How does a small protein settle onto a surface where oily side chains sit right beside charged ones? That is the problem posed by this site on a bacterial malate/L-lactate dehydrogenase, which mixes methionines, leucines and aromatic rings with arginines, lysines and carboxylates. Covering the nonpolar groups can also cut their charged neighbours off from water.

The target sequence is: MRHSPQEIFNTAARWLEATGSTPYEARVVADHLTNANLRGHDSHGVGMIAMYALYQKDGRLKSNTPARLVKDAGSILQFSGDRGYGQRVGFEATNAAIERAKQNGICMYTIANTCHLGRIGTYGEQCADAGMVSLHFVNVNQFDPLVAPYGGADARFGTNPFCCAIPAANNHGRFILDFATSIVAMGKTRVAFLAGKHFDEPVIIDRNGNETADPTPMWREPRAALMPMGRYKGAGLCFACELLAGLLSKGGTIADKHPRDGAIVNNMTSFVIDPAALCDLAWMKEEMDAMIDYVKASPQPNPENPVLMPGEIERIRTADREAHGVEISDGEWAAIIKTCRDAGVPESELQA

The starting minibinder, 86 residues long, is: DPFIEFVKNFDDDDVDVLSGNDDDEDSNEFQDEIMYKLMNAYDKAAASVASGGSSEDAALLEKAERYLRIAAAGGNALAKHFLAQR

Structure prediction before any mutation:
């Protein structure tokens, strides 16, 4: 069934307030979740509240927890998330870094020990909408690993997203590159497994070291691992995300010397750059338009697979979903509503 | 055993995280991990019961099966597929 963005936002915000979040925290987190649904990243959308309710039950997620500045070294800001909502912590830390980059030309910032950051592209968009260039490197160190190193036969990394954001040019929107460093998402292996289908290329490595296009070993013992994207190149980027996020934040890596509590806990290392400190902005926008036009002029033999700039598909999905609503299965929506009801949201507020 | 420990701590309020796991490629990795653990706990407990296992293994099997059935009723595609094979 299709649900409006306003309905999704209101549902998430009501749950957050019912579980003790201030109106500010509720708005920031609900806005992030709604925007993830709008961009077609439903795995980071309103469905997350059931997971957050589970983490709150045992104290792994703490409401009303701001980004806490632990070090200010001029163009370096270091924050602790203190197991707060990552959407709030990320929003606040990113805003602080944007303001510092305006002052100094650049700000590196880190976040340690925040609960789930959600869609990393949101922080890239936040920077780009403020006229800033940004890079973001993320790890997950309390959840079990899913991705094998190149040459390995078992999982040693999370899916470790990377994000690069650049402000809009004159004729093209903002550039938002946001991807996990695994070759495929876990959900693609589920869909193929349920369909009895193989991938067109190997995406999984089994415990014997065999690369395979068969999704089955991800869903049976002994469990396989996802391959990194681009083989050794993406494995290297995945590893760089792990080290940059885990070391420079002081939040730690996924290494097994650390007990894991099973929550999605993120660390992030990011760089925010004011392009006005480097170049004439008019020239920069013209050069960016020229490069994008040049790339898009490549012959396109399949019109159903056009050349798209990173961030374009998310804008297309946002326009469609704003106009027509977001498809959420009746089973998932019922679980979201039950989560709200269990938190004490009045029945009058749960009716569409 | 991590699967056994997981199921022992999982309860009726937690099962809602499994509902609505549709065919969407962008589905929640958290749901997928919980499903993987429940399916494995079921299979391990079923094998133990079939070979003359303890009352603890029978209780674990019943708990895992109940949660898989609730997930399937809530639209979880992995749970539906898993139970259809049994």
């Amino acid at each position: 069934m299709r649900h409006s963005p306003q309905e999704i936002f209101n549902t998430a915000a009501r749950w957050l307030e019912a579980t003790g979040s201030t109106p500010y925290e509720a708005r920031v987190v609900a806005d992030h979740l709604t925007n993830a649904n709008l961009r077609g990243h439903d795995s980071h959308g309103v469905g997350m509240i059931a997971m957050y309710a589970l983490y709150q039950k045992d104290g792994r997620l703490k409401s009303n927890t701001p980004a806490r500045l632990v070090k200010d070294a001029g163009s370096i800001l270091q924050f602790s998330g203190d197991r707060g909502y990552g959407q709030r912590v990320g929003f606040e830390a990113t805003n602080a870094a944007i303001e510092r980059a305006k002052q100094n030309g650049i700000c590196m910032y880190t976040i340690a020990n925040t609960c789930h950051l959600g869609r990393i592209g949101t922080y890239g968009e936040q920077c780009a909408d403020a006229g800033m260039v940004s890079l973001h490197f993320v790890n997950v160190n309390q959840f079990d690993p899913l991705v094998a190193p190149y040459g390995g036969a078992d999982a040693r990394f999370g899916t470790n997203p990377f994000c690069c954001a650049i402000p809009a040019a004159n004729n093209h929107g903002r550039f938002i590159l946001d991807f996990a460093t695994s070759i495929v998402a876990m959900g693609k292996t589920r869909v193929a497994f349920l369909a009895g289908k193989h991938f067109d290329e190997p995406v999984i490595i089994d415990r014997n070291g065999n690369e395979t296009a068969d999704p089955t070993p991800m869903w049976r013992e002994p469990r396989a691992a996802l391959m990194p994207m681009g083989r050794y190149k993406g494995a290297g980027l995945c590893f760089a995300c792990e080290l940059l996020a885990g070391l420079l934040s002081k939040g730690g890596t996924i290494a097994d010397k650390h007990p894991r509590d099973g929550a999605i806990v993120n660390n992030m290392t990011s760089f925010v750059i004011d392009p006005a400190a480097l170049c004439d902005l008019a020239w920069m926008k013209e050069e960016m338009d020229a490069m994008i036009d040049y790339v898009k002029a490549s012959p396109q033999p399949n019109p159903e697979n056009p050349v798209l700039m990173p961030g374009e598909i998310e804008r297309i999905r946002t326009a469609d979903r704003e106009a027509h609503g977001v498809e959420i299965s009746d089973g998932e929506w019922a679980a979201i509503i039950k989560t709200c009801r269990d938190a004490g949201v009045p029945e009058s507020e749960l009716q569409a | 055993d991590p699967f056994i420990e997981f199921v022992k701590n999982f309860d009726d309020d937690d099962v809602d995280v499994l509902s609505g796991n549709d065919d969407d490629e962008d589905s929640n990795e958290f749901q997928d991990e919980i499903m993987y653990k429940l399916m494995n706990a079921y299979d391990k407990a079923a094998a133990s019961v079939a070979s003359g296992g303890s009352s603890e293994d029978a209780a674990l099997l019943e708990k895992a099966e109940r949660y898989l059935r609730i997930a399937a009723a809530g639209g979880n595609a992995l749970a539906k597929h898993f139970l259809a094979q049994r």

Every structure and outcome here is a computed prediction, not a laboratory measurement. Substitutions are always in the binder, and each variant is compared with the working design, the best one so far.

With L78M, predicted affinity is essentially unchanged. The binder's Leu78, in helix 5, rests against the target's Arg190, Phe193, Leu194 and Trp219, and methionine reaches the same residues. Either long nonpolar side chain seems to suit this patch, and leucine stays.

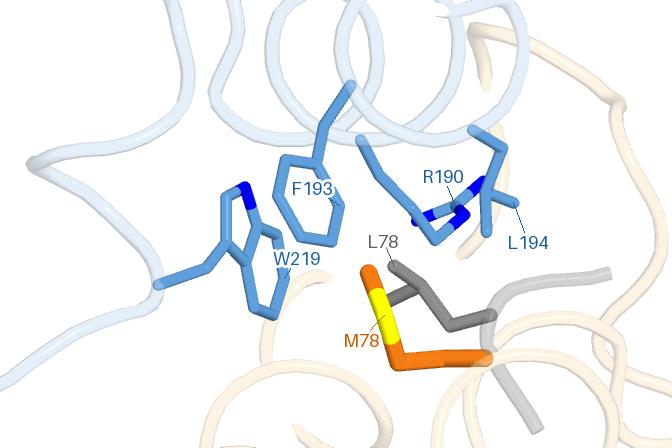
L78M beside target Arg190, Phe193, Leu194 and Trp219, with the old side chain in gray, the new one in orange and target residues in blue. Each close-up shows one of several predicted models, with close polar atoms joined by dashes; the discussion ignores those that don't recur across predictions.

The variant combining S19K, D32T and M39Y is predicted to bind far more weakly. In the working design, Asp32 of helix 3 forms a salt bridge with target Arg190 and lies against Met186 and Trp219, while the binder's Ser19 and Met39 only graze the surface. Losing that charge pair is a plausible cause, but the variant cannot be placed reliably, and any of the three changes could contribute.

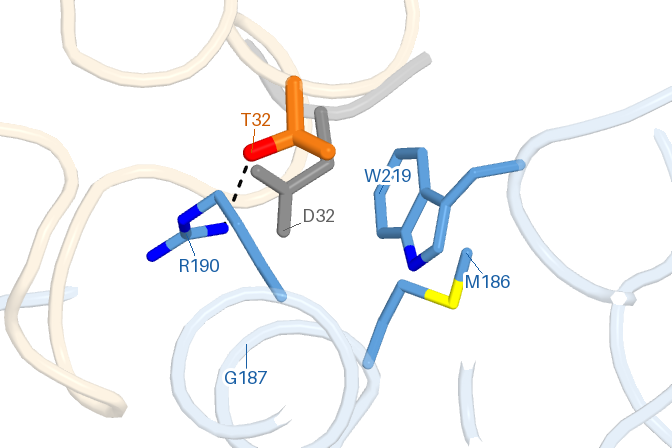
D32T with target Met186, Arg190 and Trp219.

Y36E makes the modelled interface deteriorate. The binder's Tyr36, also in helix 3, lies against target Trp219, Arg220 and Arg223 and hydrogen-bonds to Glu221. No dependable structure emerges for the variant, but glutamate probably cannot replace the ring's broad surface, even with arginines nearby.

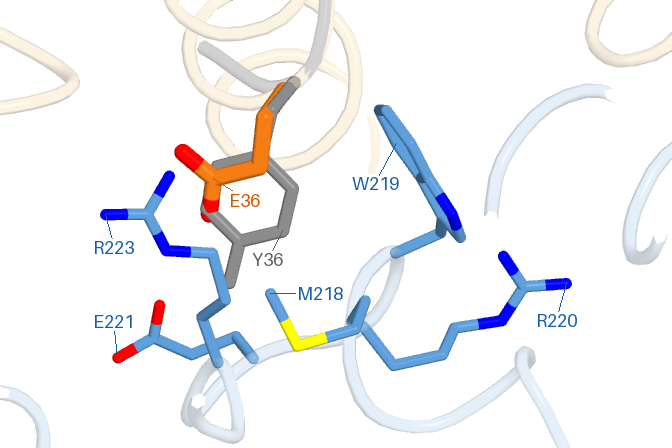
Y36E with target Trp219, Arg220, Glu221 and Arg223.

Together, D23F and G74K leave predicted affinity about level. Both positions only skim the target, before and after. Elsewhere, binder Ala77 gains contact with target Leu194, while binder Asp14 loses its hold on target Leu54 and Lys57. Neither substitution is kept.

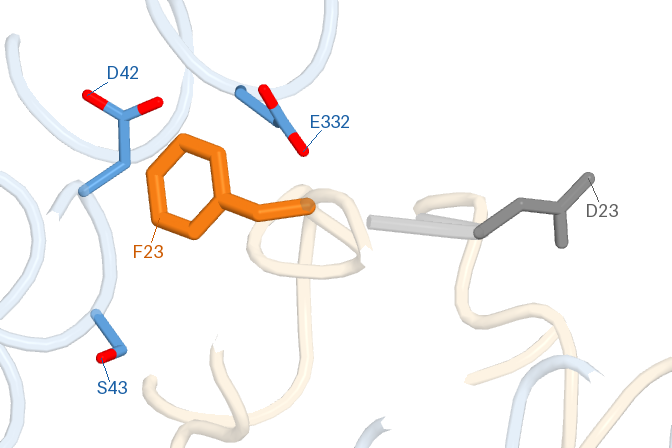
D23F, with the old binder laid onto the new pose, near target Asp42, Ser43 and Glu332.

Pairing G20N with D32Y gives what is expected to be a weaker binder. The new loop residue Asn20 meets target Ala335, and binder Tyr32 still leans on target Arg190 and Trp219, but the salt bridge and this position's contact with Met186 are gone. Binder Leu78 also slips off target Leu194. Charge may matter more than bulk at position 32, though the paired change prevents a firm conclusion.

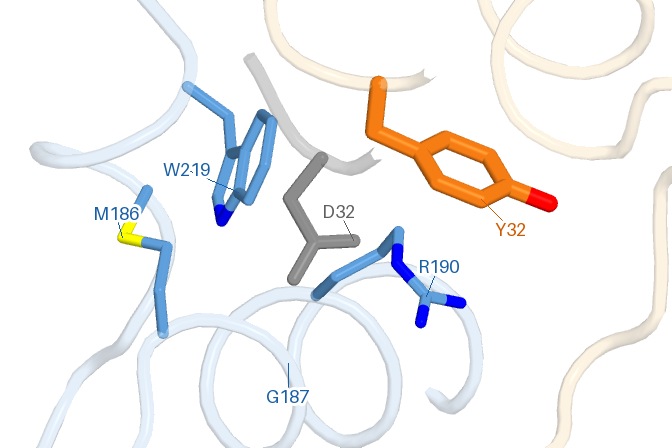
D32Y with target Met186, Arg190 and Trp219.

E29D makes little difference to the predicted binding. Shortening this helix 3 side chain by one carbon keeps its charge but turns its packing against target Met186 into glancing contacts with that residue and its neighbours. The starting sequence remains the working design.

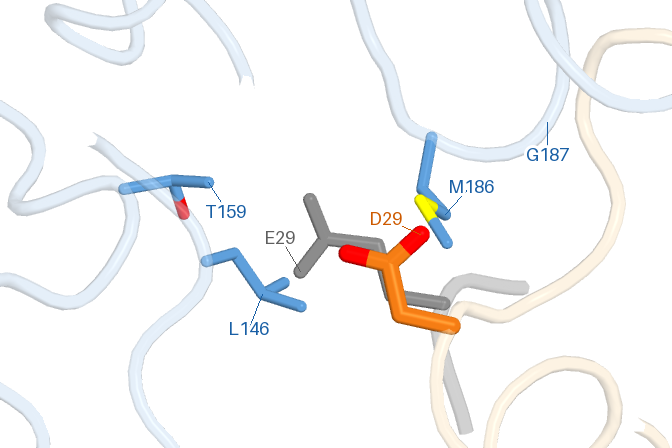
E29D with target Leu146, Thr159, Met186 and Gly187.

With F3L and D26S, the modelled interface improves. Binder Leu3 touches target Glu221, as the phenylalanine did. In the loop before helix 3, position 26 gives up backbone hydrogen bonds with target Ser43 and settles against target Asp42, where a neutral serine should be more welcome than another carboxylate. Binder Tyr36 also reaches target Met218, and binder Asn40 hydrogen-bonds to the backbone of target Trp219, although binder Asp14 loses its salt bridge. The credit cannot be divided, and both substitutions carry forward.

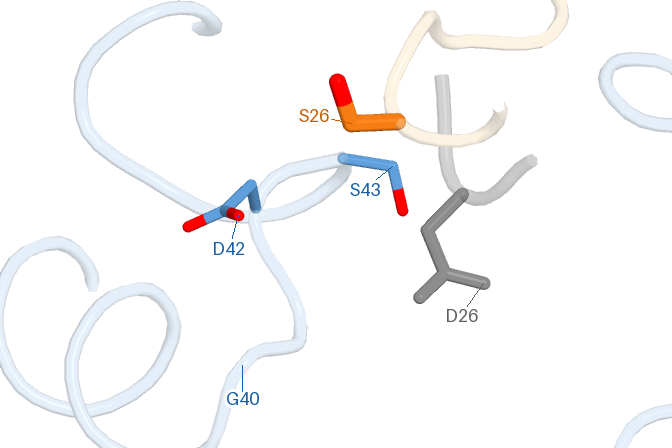
D26S with target Gly40, Asp42 and Ser43.

Adding D14Q, D24N and E33D raises predicted affinity. Binder Gln14, in helix 2, sits more fully against target Leu54, while the loop's Asn24 makes only light contact. In helix 3, Asp33 keeps the glutamate's contact with target Phe143 and its salt bridge to Arg223, but no longer crowds the negative charge of target Asp144. Relief of that repulsion may be part of the gain. All three join the working design.

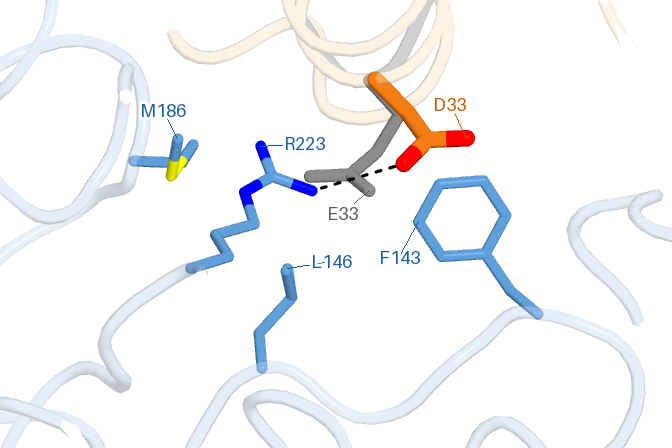
E33D with target Phe143, Leu146, Met186 and Arg223.

A variant carrying E25D and S26N is predicted to bind about as tightly as the working design. Binder Asp25 turns a packing contact with target Lys188 into a salt bridge, and binder Asn26 trades contact with target Asp42 for a hydrogen bond to Glu332. Such polar pairings compete with water, which may explain the lack of a net gain. Neither change is retained.

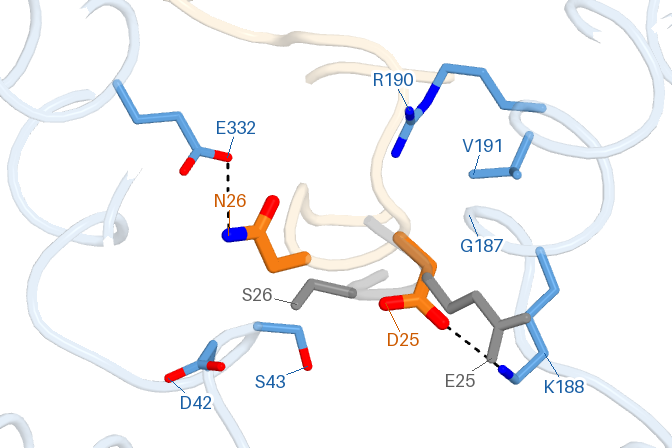
E25D and S26N with target Asp42, Lys188, Arg190 and Glu332.

When N28D accompanies L78V, predicted affinity falls. The binder's Asn28 rests on target Met48, whereas aspartate hardly reaches it, and the shorter Val78 loses target Phe193. A charge beside methionine and a less complete fit in the nonpolar patch could each be costly.

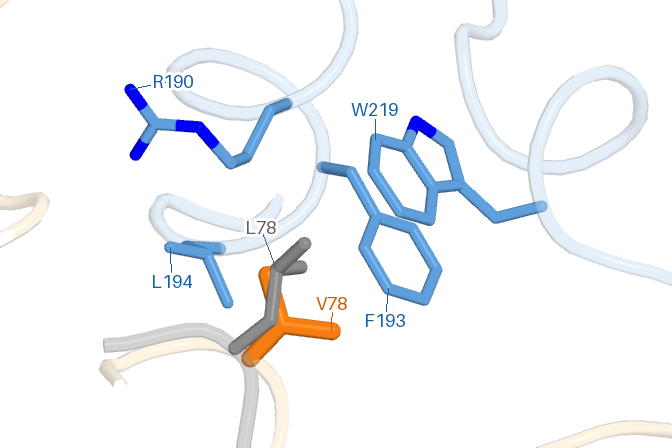
L78V with target Arg190, Phe193, Leu194 and Trp219.

Y36D with L78M is expected to make a weaker binder. Binder Asp36 gains a salt bridge to target Arg223 but gives up the tyrosine's contacts with Met218 and Arg220 and its hydrogen bond to the Arg223 backbone. The binder's Asn40 and Lys44 lose polar contacts too. Since L78M alone was neutral earlier and again preserves its contacts, the missing ring is the likelier cause, in keeping with Y36E.

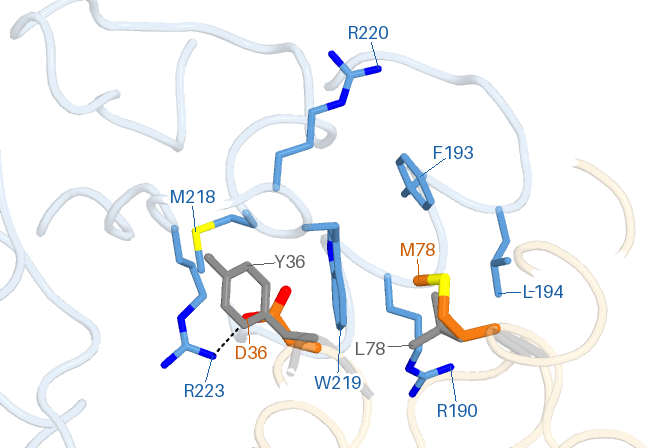
Y36D and L78M with target Phe193, Leu194, Met218, Trp219 and Arg223.

Under F30E, D33S and L78E, the modelled interface deteriorates sharply. The binder's Phe30, in helix 3, nestles among target Met51, Leu54, Tyr55, Phe143 and Ile264. Glutamate keeps only Met51 and Tyr55, adding a hydrogen bond to the latter. Binder Ser33 cannot form the salt bridge to target Arg223, and binder Glu78 loses target Phe193. Pushing charges into two largely nonpolar patches while removing a charge pair is probably expensive, though each change's share is unknown.

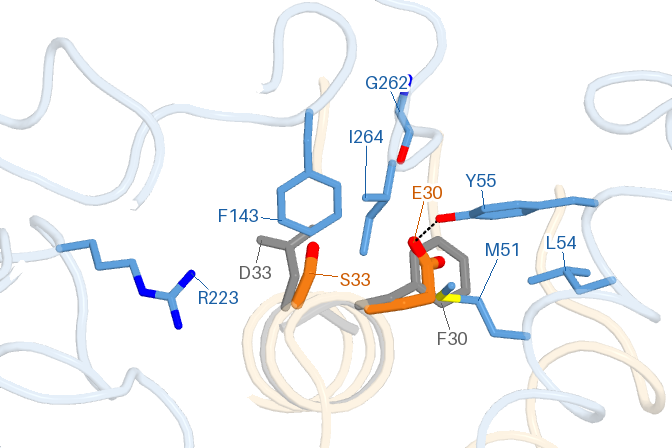
F30E and D33S with target Met51, Leu54, Tyr55, Phe143 and Arg223.

S27T, D32P and A77L together bring a steep fall in predicted affinity. The binder's Ser27 and Ala77 only brush the target in the working design, whereas Asp32 pairs with target Arg190. Proline removes that charge and, lacking a backbone NH, may distort helix 3. With no trustworthy placement of the variant, this remains an inference.

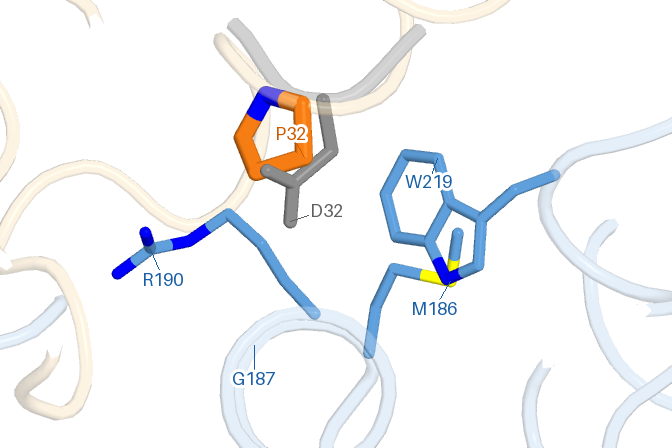
D32P with target Met186, Arg190 and Trp219.

The N21I variant is predicted to bind more tightly. The loop residue's own contacts do not explain why: asparagine grazes target Ser329 and Glu332, and isoleucine merely grazes Arg190. New packing appears elsewhere, with binder Asn28, Glu29 and Met39 meeting target Met51, Ile264 and Trp219, respectively. Perhaps the altered loop lets helix 3 seat more closely. The substitution is kept.

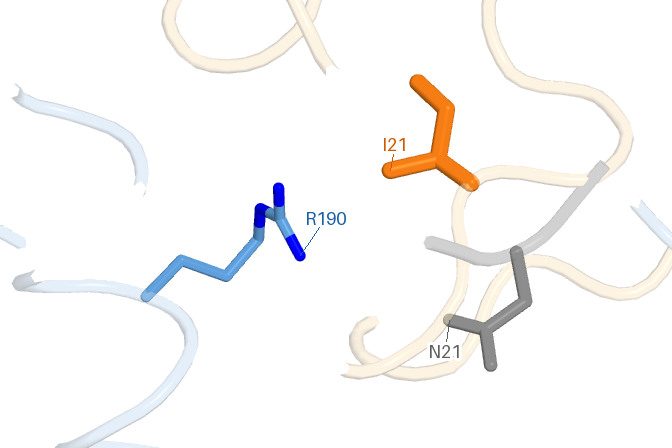
N21I with target Arg190.

The best design overall thus carries F3L, D14Q, N21I, D24N, D26S and E33D. Its interface is modelled with confidence, and it is expected to be a much stronger binder than the starting design.

Its sequence is: DPLIEFVKNFDDDQVDVLSGIDDNESSNEFQDDIMYKLMNAYDKAAASVASGGSSEDAALLEKAERYLRIAAAGGNALAKHFLAQR

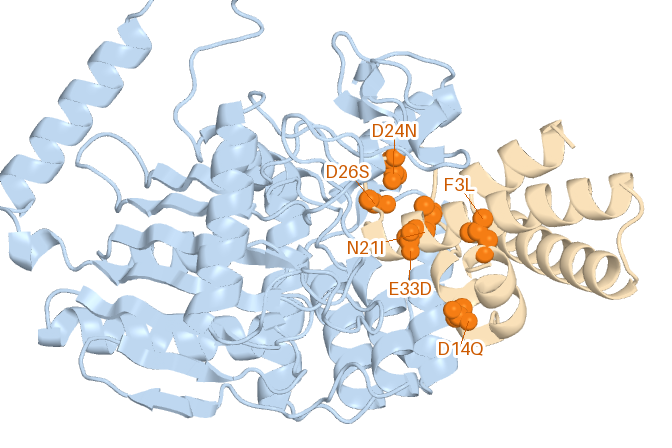
The final complex, with the target in pale blue, the binder in pale orange and side chains that differ from the start as orange spheres.

For this target, the predictions favor an interface built around the binder's helix 3, with an aromatic ring at position 30 for the target's Met51, Leu54, Tyr55 and Phe143, and another at 36 for the target loop around Trp219 and Arg223. Between them, binder aspartates at 32 and 33 pair with target Arg190 and Arg223. Binder position 78 suits leucine or methionine, long enough to reach target Phe193. The evidence is most direct at 36 and 78, since 30, 32 and 33 change only alongside other positions.

Around this core, the favored designs shed some negative charge, with neutral residues at binder positions 14, 24 and 26, and place isoleucine at 21. The predictions argue against trading the large nonpolar anchors for carboxylates, abandoning the arginine salt bridges or putting proline in helix 3, and they suggest that an extra salt bridge does not make up for lost packing.